The target was an Asp23/Gls24 family envelope stress response protein, or possibly a single domain of it. The binder was a nanobody, and residues are numbered sequentially along each chain rather than by an antibody convention.

Target sequence: MRAVPAEGLAPAAHRGVLQIGGRVVEKIAARAAREATTEVAPDTVLRAPKAGATMHHDHATVNLDVDVPYPGPVVEIARTIRQRVRADVEYLTGMPVVRVDVTVARLTRGGHGKRRVQ

Starting nanobody: QVQLQESGGGLVQAGGSLRVSCAASGRTSSIAITAWFRQAPGKEREFLAAMTSDGDKIYGDSVRGRFTISRDYAKNSVDLQLDGLRPEDTAVYYCAAAESVTDLFVESDYDYWGQGTQVTVSS

Predicted structure:
Amino acid sequence: MRAVPAEGLAPAAHRGVLQIGGRVVEKIAARAAREATTEVAPDTVLRAPKAGATMHHDHATVNLDVDVPYPGPVVEIARTIRQRVRADVEYLTGMPVVRVDVTVARLTRGGHGKRRVQ
Amino acid sequence: QVQLQESGGGLVQAGGSLRVSCAASGRTSSIAITAWFRQAPGKEREFLAAMTSDGDKIYGDSVRGRFTISRDYAKNSVDLQLDGLRPEDTAVYYCAAAESVTDLFVESDYDYWGQGTQVTVSS
Repeated sequence: MRAVPAEGLAPAAHRGVLQIGGRVVEKIAARAAREATTEVAPDTVLRAPKAGATMHHDHATVNLDVDVPYPGPVVEIARTIRQRVRADVEYLTGMPVVRVDVTVARLTRGGHGKRRVQ
Repeated sequence: QVQLQESGGGLVQAGGSLRVSCAASGRTSSIAITAWFRQAPGKEREFLAAMTSDGDKIYGDSVRGRFTISRDYAKNSVDLQLDGLRPEDTAVYYCAAAESVTDLFVESDYDYWGQGTQVTVSS
């Protein structure tokens, strides 16, 4: 014999849960990285950046594979890419980004910047 | 002020793997970049890879896809995993560090150097 529960008012709908997919974060991150690298190397053909994201309940981490022009301030460029990607993802999605890992997978010559022994 | 010590070199057969490690001691908080170079007999010292204090990784062209740089937090070291080794990879592998660099490939931009660790790849 099954008891029929008393009907009552359901609790008020409380909160929307903003669900940001990893693919959205990846697209924003890749675009931000491309824009940052284009600003520093407008005349150099660079492969499009690749982005991955790991989504957690309340934050994300981002990884990037980028090409960077050489010779040039590679470390400063990587730092700039990190800062822009974090800023753009957080601004556009509201998702905190706790880490952006940048890998410069390729140094692309914009001129003759081969290493030299000094 | 900062001391670097490489380890992990040795003799390995072609196709094999080694991991070389760079432990830093002293006033390491000012280091912005740690890099691996190598020098084969009669050749110039060659940039391989670098890791920034922010965790960014930079690879040189000659080792793309075969060598992997990483930080080992347990050992407080910057390691280079050498895979698919060939006899032409035989060299002394050097760790270097700097508070800033203008050109990753320029040896004089690096403030600190280790003594090197020999890697020998037999056919």

The site on the target comprised a helical face (Val74, Val75, Ala78, Arg79 and Arg82), the neighbouring stretch from Val102 to Leu107, which was mostly strand, and Tyr70 on another strand. The starting nanobody met it through CDR2 and CDR3, with the backbone of its Lys57 and Tyr59 hydrogen-bonded to that of target Val102 and Val104. All structures were computed, and every reported effect rests on a model's assessment of the interface rather than on measurement. Each candidate was made from, and compared with, the best design so far, termed the incumbent.

## Candidate 1: Asp56→Phe

Asp56, in the binder's CDR2, lay against target Ala78 and Val102, formed a salt bridge with Arg82 and hydrogen-bonded to the backbone of Val102. Asp56→Phe was favored by the calculation, and the candidate became the incumbent.

The pose shifted, and the ring packed against target Ala78, Arg79, Arg82 and Val102, while binder Lys57 lost its contact with target Thr103. Covering the nonpolar residues and the aliphatic stems of the arginines probably outweighed the polar bonds given up.

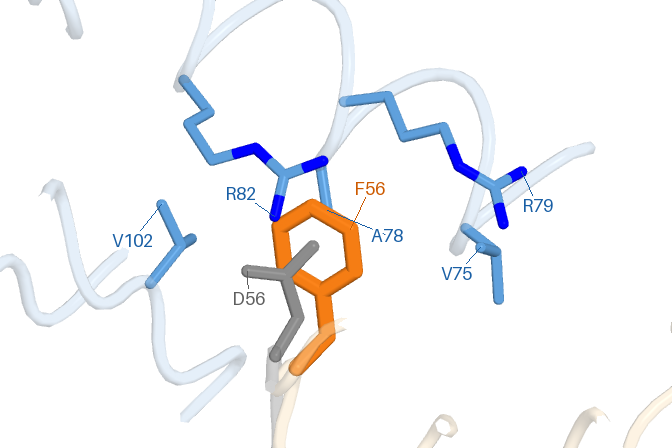
Asp56→Phe is shown with the old side chain in gray, the new one in orange, and target Val75, Ala78, Arg79, Arg82 and Val102 in blue. Throughout, dashed lines are the polar contacts of just the one model drawn; the discussion ignores those that don't recur across predictions.

## Candidate 2: Asp54→Ala

In the incumbent, Asp54 of CDR2 formed salt bridges with target Arg79 and Arg82, and also had a backbone hydrogen bond with the latter. The predicted effect of Asp54→Ala was strongly negative.

The model could no longer place the nanobody with confidence. Alanine offers nothing to balance the charge of the arginines, which suggested that the carboxylate had anchored this part of the interface.

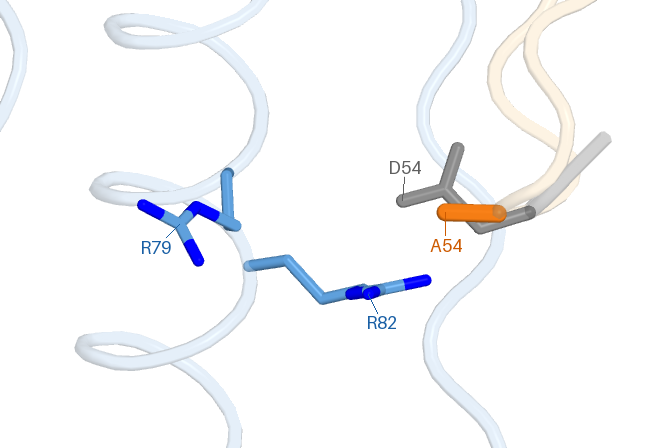
Asp54→Ala is shown beside target Arg79 and Arg82.

## Candidate 3: Phe56→Trp

The binder's newly acquired Phe56 rested on target Ala78, Arg79, Arg82 and Val102. Enlarging it by Phe56→Trp gave a far poorer predicted binder.

No reliable pose emerged from which to read new contacts. The indole may have been too broad for the space between the target's helix and strand.

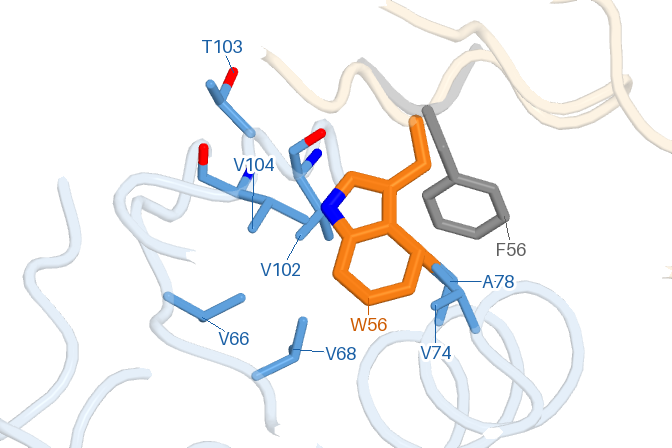
Phe56→Trp is shown with target Val66, Val68, Val74, Ala78, Val102, Thr103 and Val104.

## Candidate 4: Phe56→Tyr

Phe56→Tyr added only a hydroxyl to the binder ring that lay among target Ala78, Val102 and the arginines. The candidate ranked much worse than the incumbent.

Its placement was again uncertain. Tyrosine and tryptophan both exceed phenylalanine in size and carry a polar group, whereas the smaller aspartate had been accommodated, so limited room was the simplest inference. Phe56 was retained.

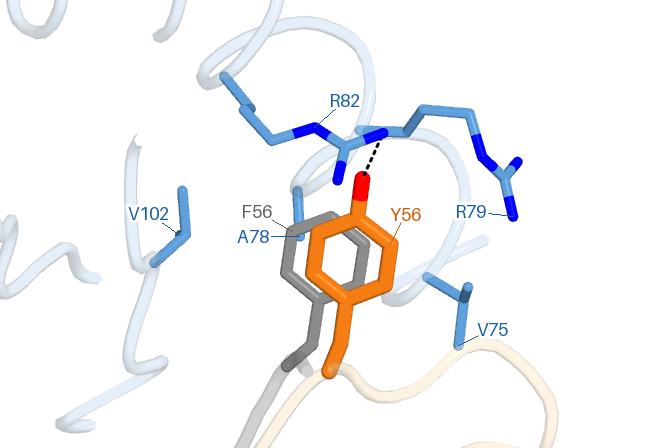
Phe56→Tyr is shown among target Val75, Ala78, Arg79, Arg82 and Val102.

## Candidate 5: Phe105→Asn

Phe105, in the binder's CDR3, packed against target Tyr70 and Leu107. The calculation was essentially indifferent to Phe105→Asn, and the incumbent stood.

The asparagine only grazed target Tyr70. Elsewhere, binder Tyr59 gained contact with target Ala105, and binder Lys57 lost its backbone hydrogen bond to target Val102. Since a small polar residue served about as well, the aromatic ring appeared to contribute little on balance.

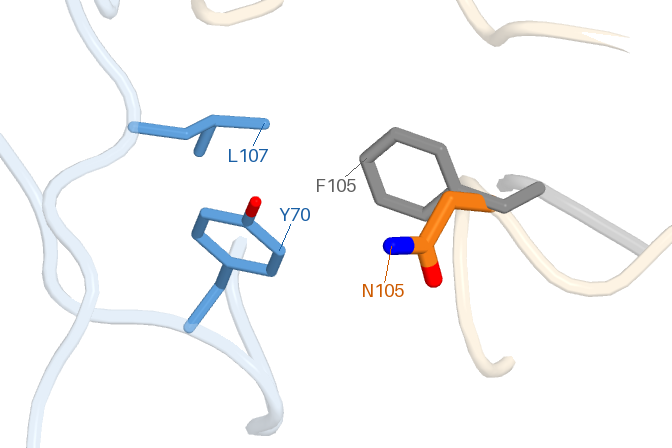
Phe105→Asn is shown next to target Tyr70 and Leu107.

## Candidate 6: Thr52→Met

Thr52 of CDR2 touched Val75 on the target helix. Thr52→Met, which introduced a longer and more hydrophobic side chain, was predicted to weaken binding greatly.

Methionine still reached target Val75, but the pose moved. Binder Asp54 lost its backbone hydrogen bond with target Arg82, while binder Asp103 came to rest against target Tyr70. The added length may have disturbed how CDR2 sat on the helix.

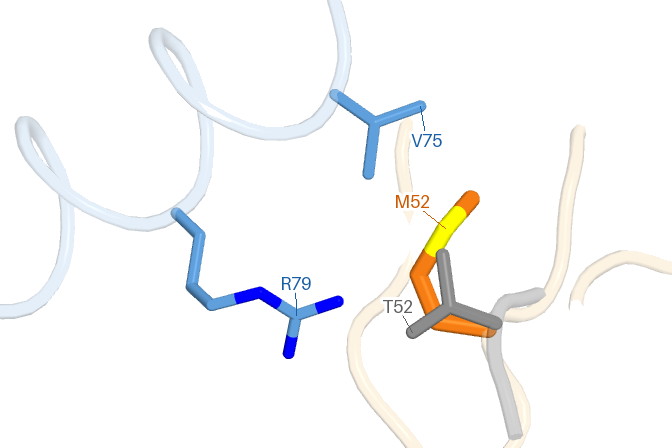
Thr52→Met is shown near target Val75 and Arg79, with the old binder laid onto the new pose.

## Candidate 7: Ile58→Val

Ile58 of CDR2 packed into a hydrophobic patch formed by target Val74, Val104 and Leu107. Ile58→Val, a shortening by one carbon, was strongly disfavored by the calculation.

The complex could not be modelled with confidence. Valine keeps the branching of isoleucine but has less reach, and it plausibly left the patch incompletely filled.

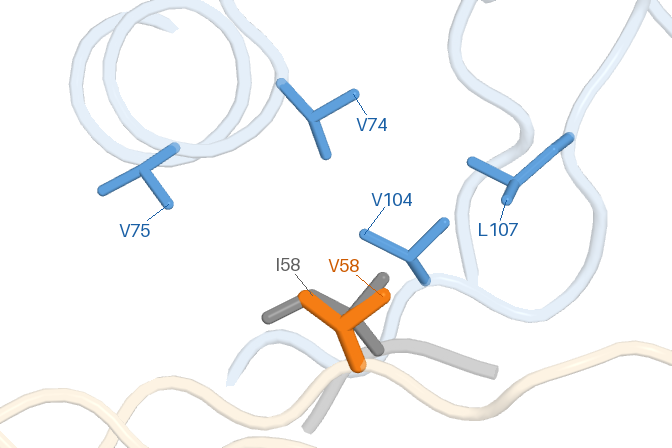
Ile58→Val is shown with target Val74, Val75, Val104 and Leu107.

## Candidate 8: Ile58→Met

Ile58→Met presented a flexible, unbranched binder side chain to the same patch of target Val74, Val104 and Leu107. This candidate ranked far worse than the incumbent.

It too lacked a dependable pose. Together with the valine result, this implied that hydrophobicity alone was insufficient, and that the patch suited the particular combination of length and branching in isoleucine.

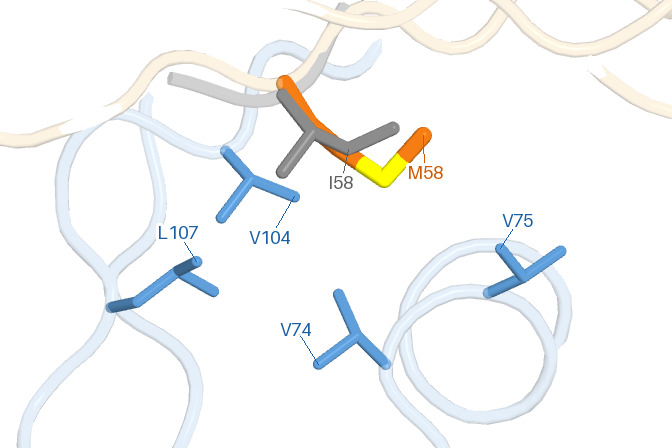
Ile58→Met is shown against target Val74, Val75, Val104 and Leu107.

## Candidate 9: Tyr59→Trp

Tyr59 of CDR2 lay against target Thr103 and paired through its backbone with target Val104. For Tyr59→Trp, the predicted effect was large and negative.

The model did not settle on a trustworthy arrangement. Tryptophan can make the same backbone bonds in principle, so its bulk may have kept the two chains from lying close together.

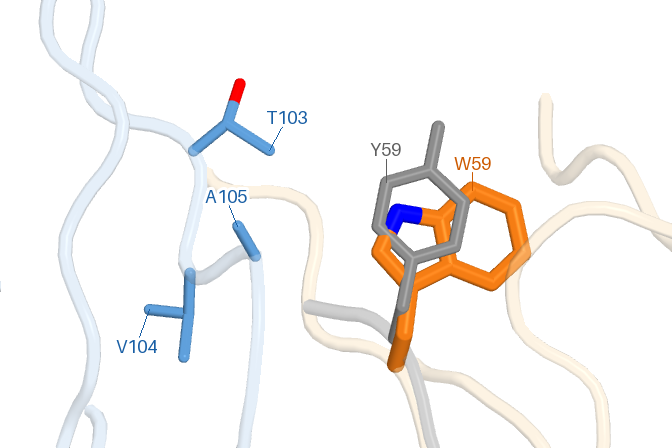
Tyr59→Trp is shown alongside target Thr103, Val104 and Ala105.

## Candidate 10: Asp54→Glu

Asp54→Glu lengthened the acidic binder residue that held salt bridges with target Arg79 and Arg82 and a backbone hydrogen bond with Arg82. The substitution was predicted to strengthen binding, and it was carried forward with Phe56 as the new incumbent.

Glutamate kept the salt bridges, though not the backbone bond. Binder Phe56 now also touched target Val75, binder Lys57 regained target Thr103, and binder Asp103 hydrogen-bonded to target Tyr70. In light of the alanine result, the charge seemed to be the key feature, and the extra reach may have let neighbouring residues settle more closely.

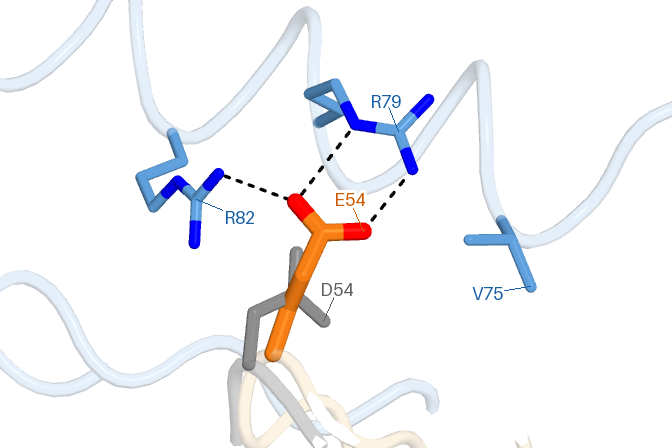
Asp54→Glu is shown with target Val75, Arg79 and Arg82.

## Candidate 11: Thr52→Tyr

Thr52→Tyr placed an aromatic ring where the binder's threonine had touched target Val75. The result was a much poorer predicted binder.

Tyrosine preserved that contact, and binder Asp103 gained packing against target Tyr70, so the contacts did not explain the decline. As with methionine, a large side chain may have fitted this position badly.

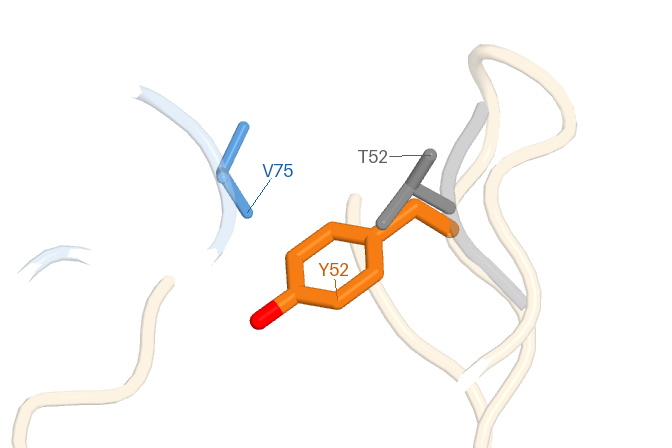
Thr52→Tyr is shown beside target Val75.

## Candidate 12: Thr52→Pro

Thr52→Pro exchanged the binder residue resting on target Val75 for a compact, rigid one. It was disfavored by the calculation, although the penalty was smaller than those seen for methionine and tyrosine.

Contact with Val75 persisted, and binder Asp103 again packed against target Tyr70, leaving no evident cause among the contacts. All the replacements tried here lacked threonine's small, branched, hydroxyl-bearing side chain, which may have helped to shape CDR2. Thr52 was kept.

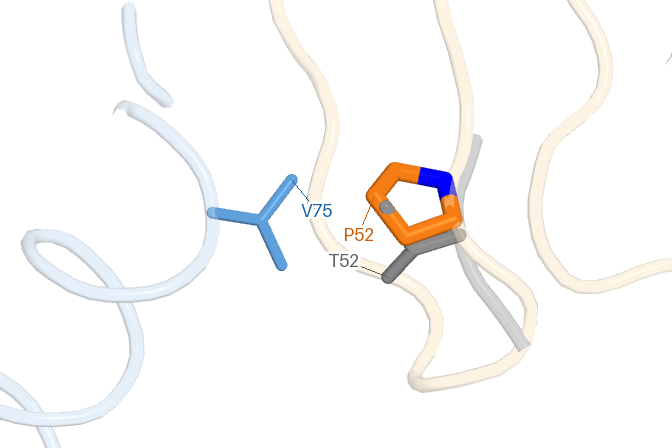
Thr52→Pro is shown next to target Val75.

## Candidate 13: Asp103→Asn

Asp103, in the binder's CDR3, was hydrogen-bonded to target Tyr70. Asp103→Asn removed its charge and left the ranking about unchanged, so the substitution was not adopted.

The asparagine made no consistent contact with the target, while binder Val101 gained one with target Val75. Either the hydrogen bond was worth little, or the new packing offset its loss.

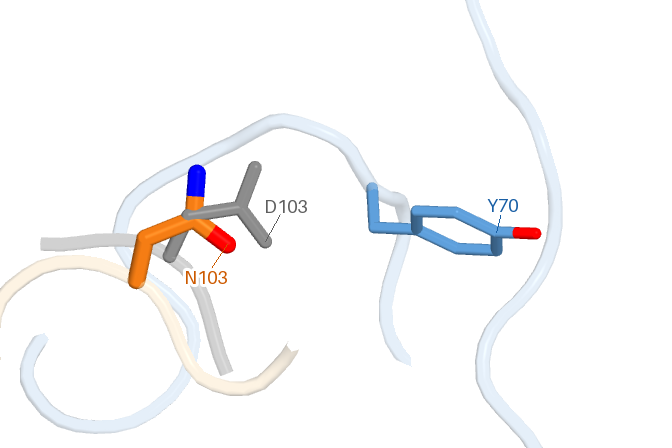
Asp103→Asn is shown near target Tyr70.

## Candidate 14: Phe105→Leu

Phe105→Leu made an aliphatic residue of the binder's CDR3 ring that packed against target Tyr70 and Leu107. The candidate ranked better and became the incumbent, retaining Glu54 and Phe56.

Leucine kept the same partners, and binder Asp103 added packing against target Tyr70. Asparagine had shed both bulk and most of the contact to no net effect. Leucine shed bulk while preserving the nonpolar contact, which may have allowed CDR3 a closer fit.

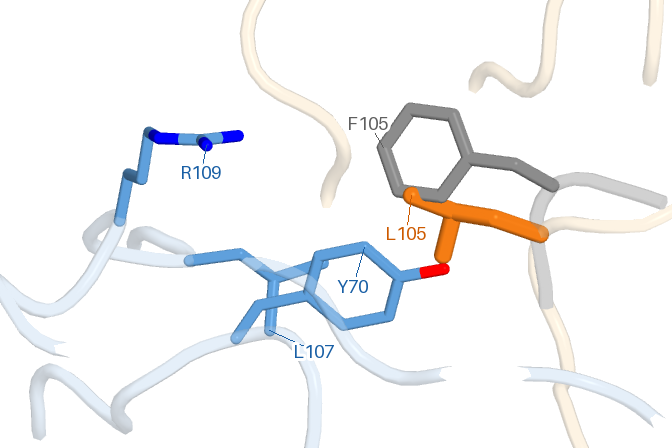
Phe105→Leu is shown with target Tyr70, Leu107 and Arg109.

## Candidate 15: Lys57→His

Lys57 of CDR2 paired through its backbone with target Val102 and Val104 and lay against Thr103. The predicted effect of Lys57→His was negative, and the incumbent was retained.

Histidine reproduced these interactions, but binder Thr52 lost contact with target Val75. The stiffer ring may have altered the seating of CDR2, although the contacts offered only this indirect clue.

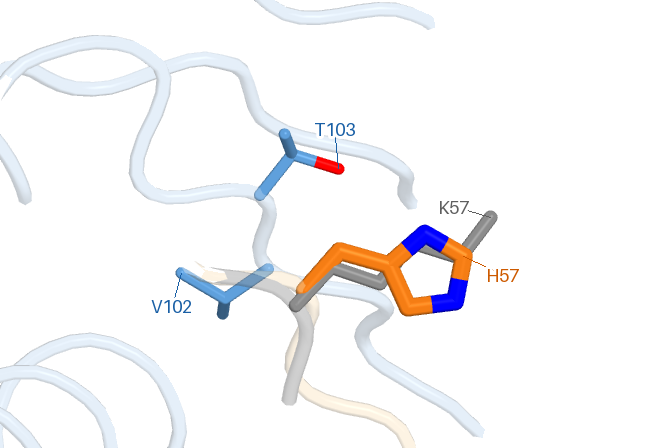
Lys57→His is shown beside target Val102 and Thr103.

## Final design and requirements of the site

The best design overall was candidate 14, which combined Asp54→Glu, Asp56→Phe and Phe105→Leu. It ranked far better than the starting nanobody, and its interface was predicted with confidence.

Final nanobody: QVQLQESGGGLVQAGGSLRVSCAASGRTSSIAITAWFRQAPGKEREFLAAMTSEGFKIYGDSVRGRFTISRDYAKNSVDLQLDGLRPEDTAVYYCAAAESVTDLLVESDYDYWGQGTQVTVSS

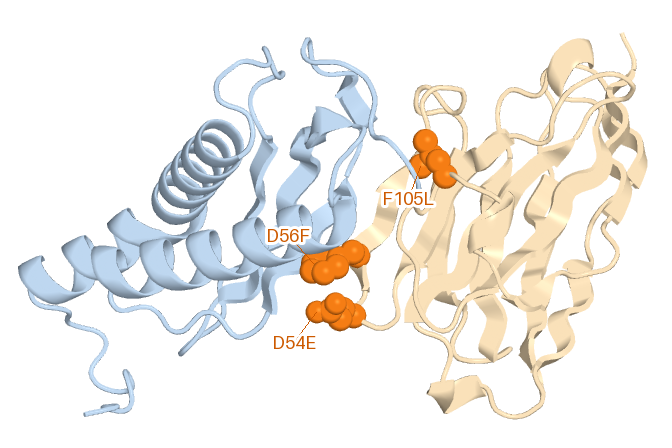
The whole final complex is shown with the target in pale blue, the binder in pale orange, and the side chains that differ from the start as orange spheres.

The predictions favored an interface carried chiefly by CDR2. They called for an acid at binder position 54, preferably glutamate, to engage target Arg79 and Arg82; phenylalanine at 56 to cover target Val75, Ala78, Val102 and the arginine stems; and isoleucine at 58 to fit target Val74, Val104 and Leu107. Binder Lys57 and Tyr59, which paired with the target strand, and Thr52, against target Val75, were preferred to every replacement tried. CDR3 appeared more tolerant: leucine was favored at binder position 105, against target Tyr70 and Leu107, and the charge at 103 seemed dispensable, while binder Leu104, on target Val74, went untested. The calculations argued against removing the acid at 54, reshaping Ile58, placing proline at 52 or histidine at 57, and adding bulk to Thr52, Phe56 or Tyr59.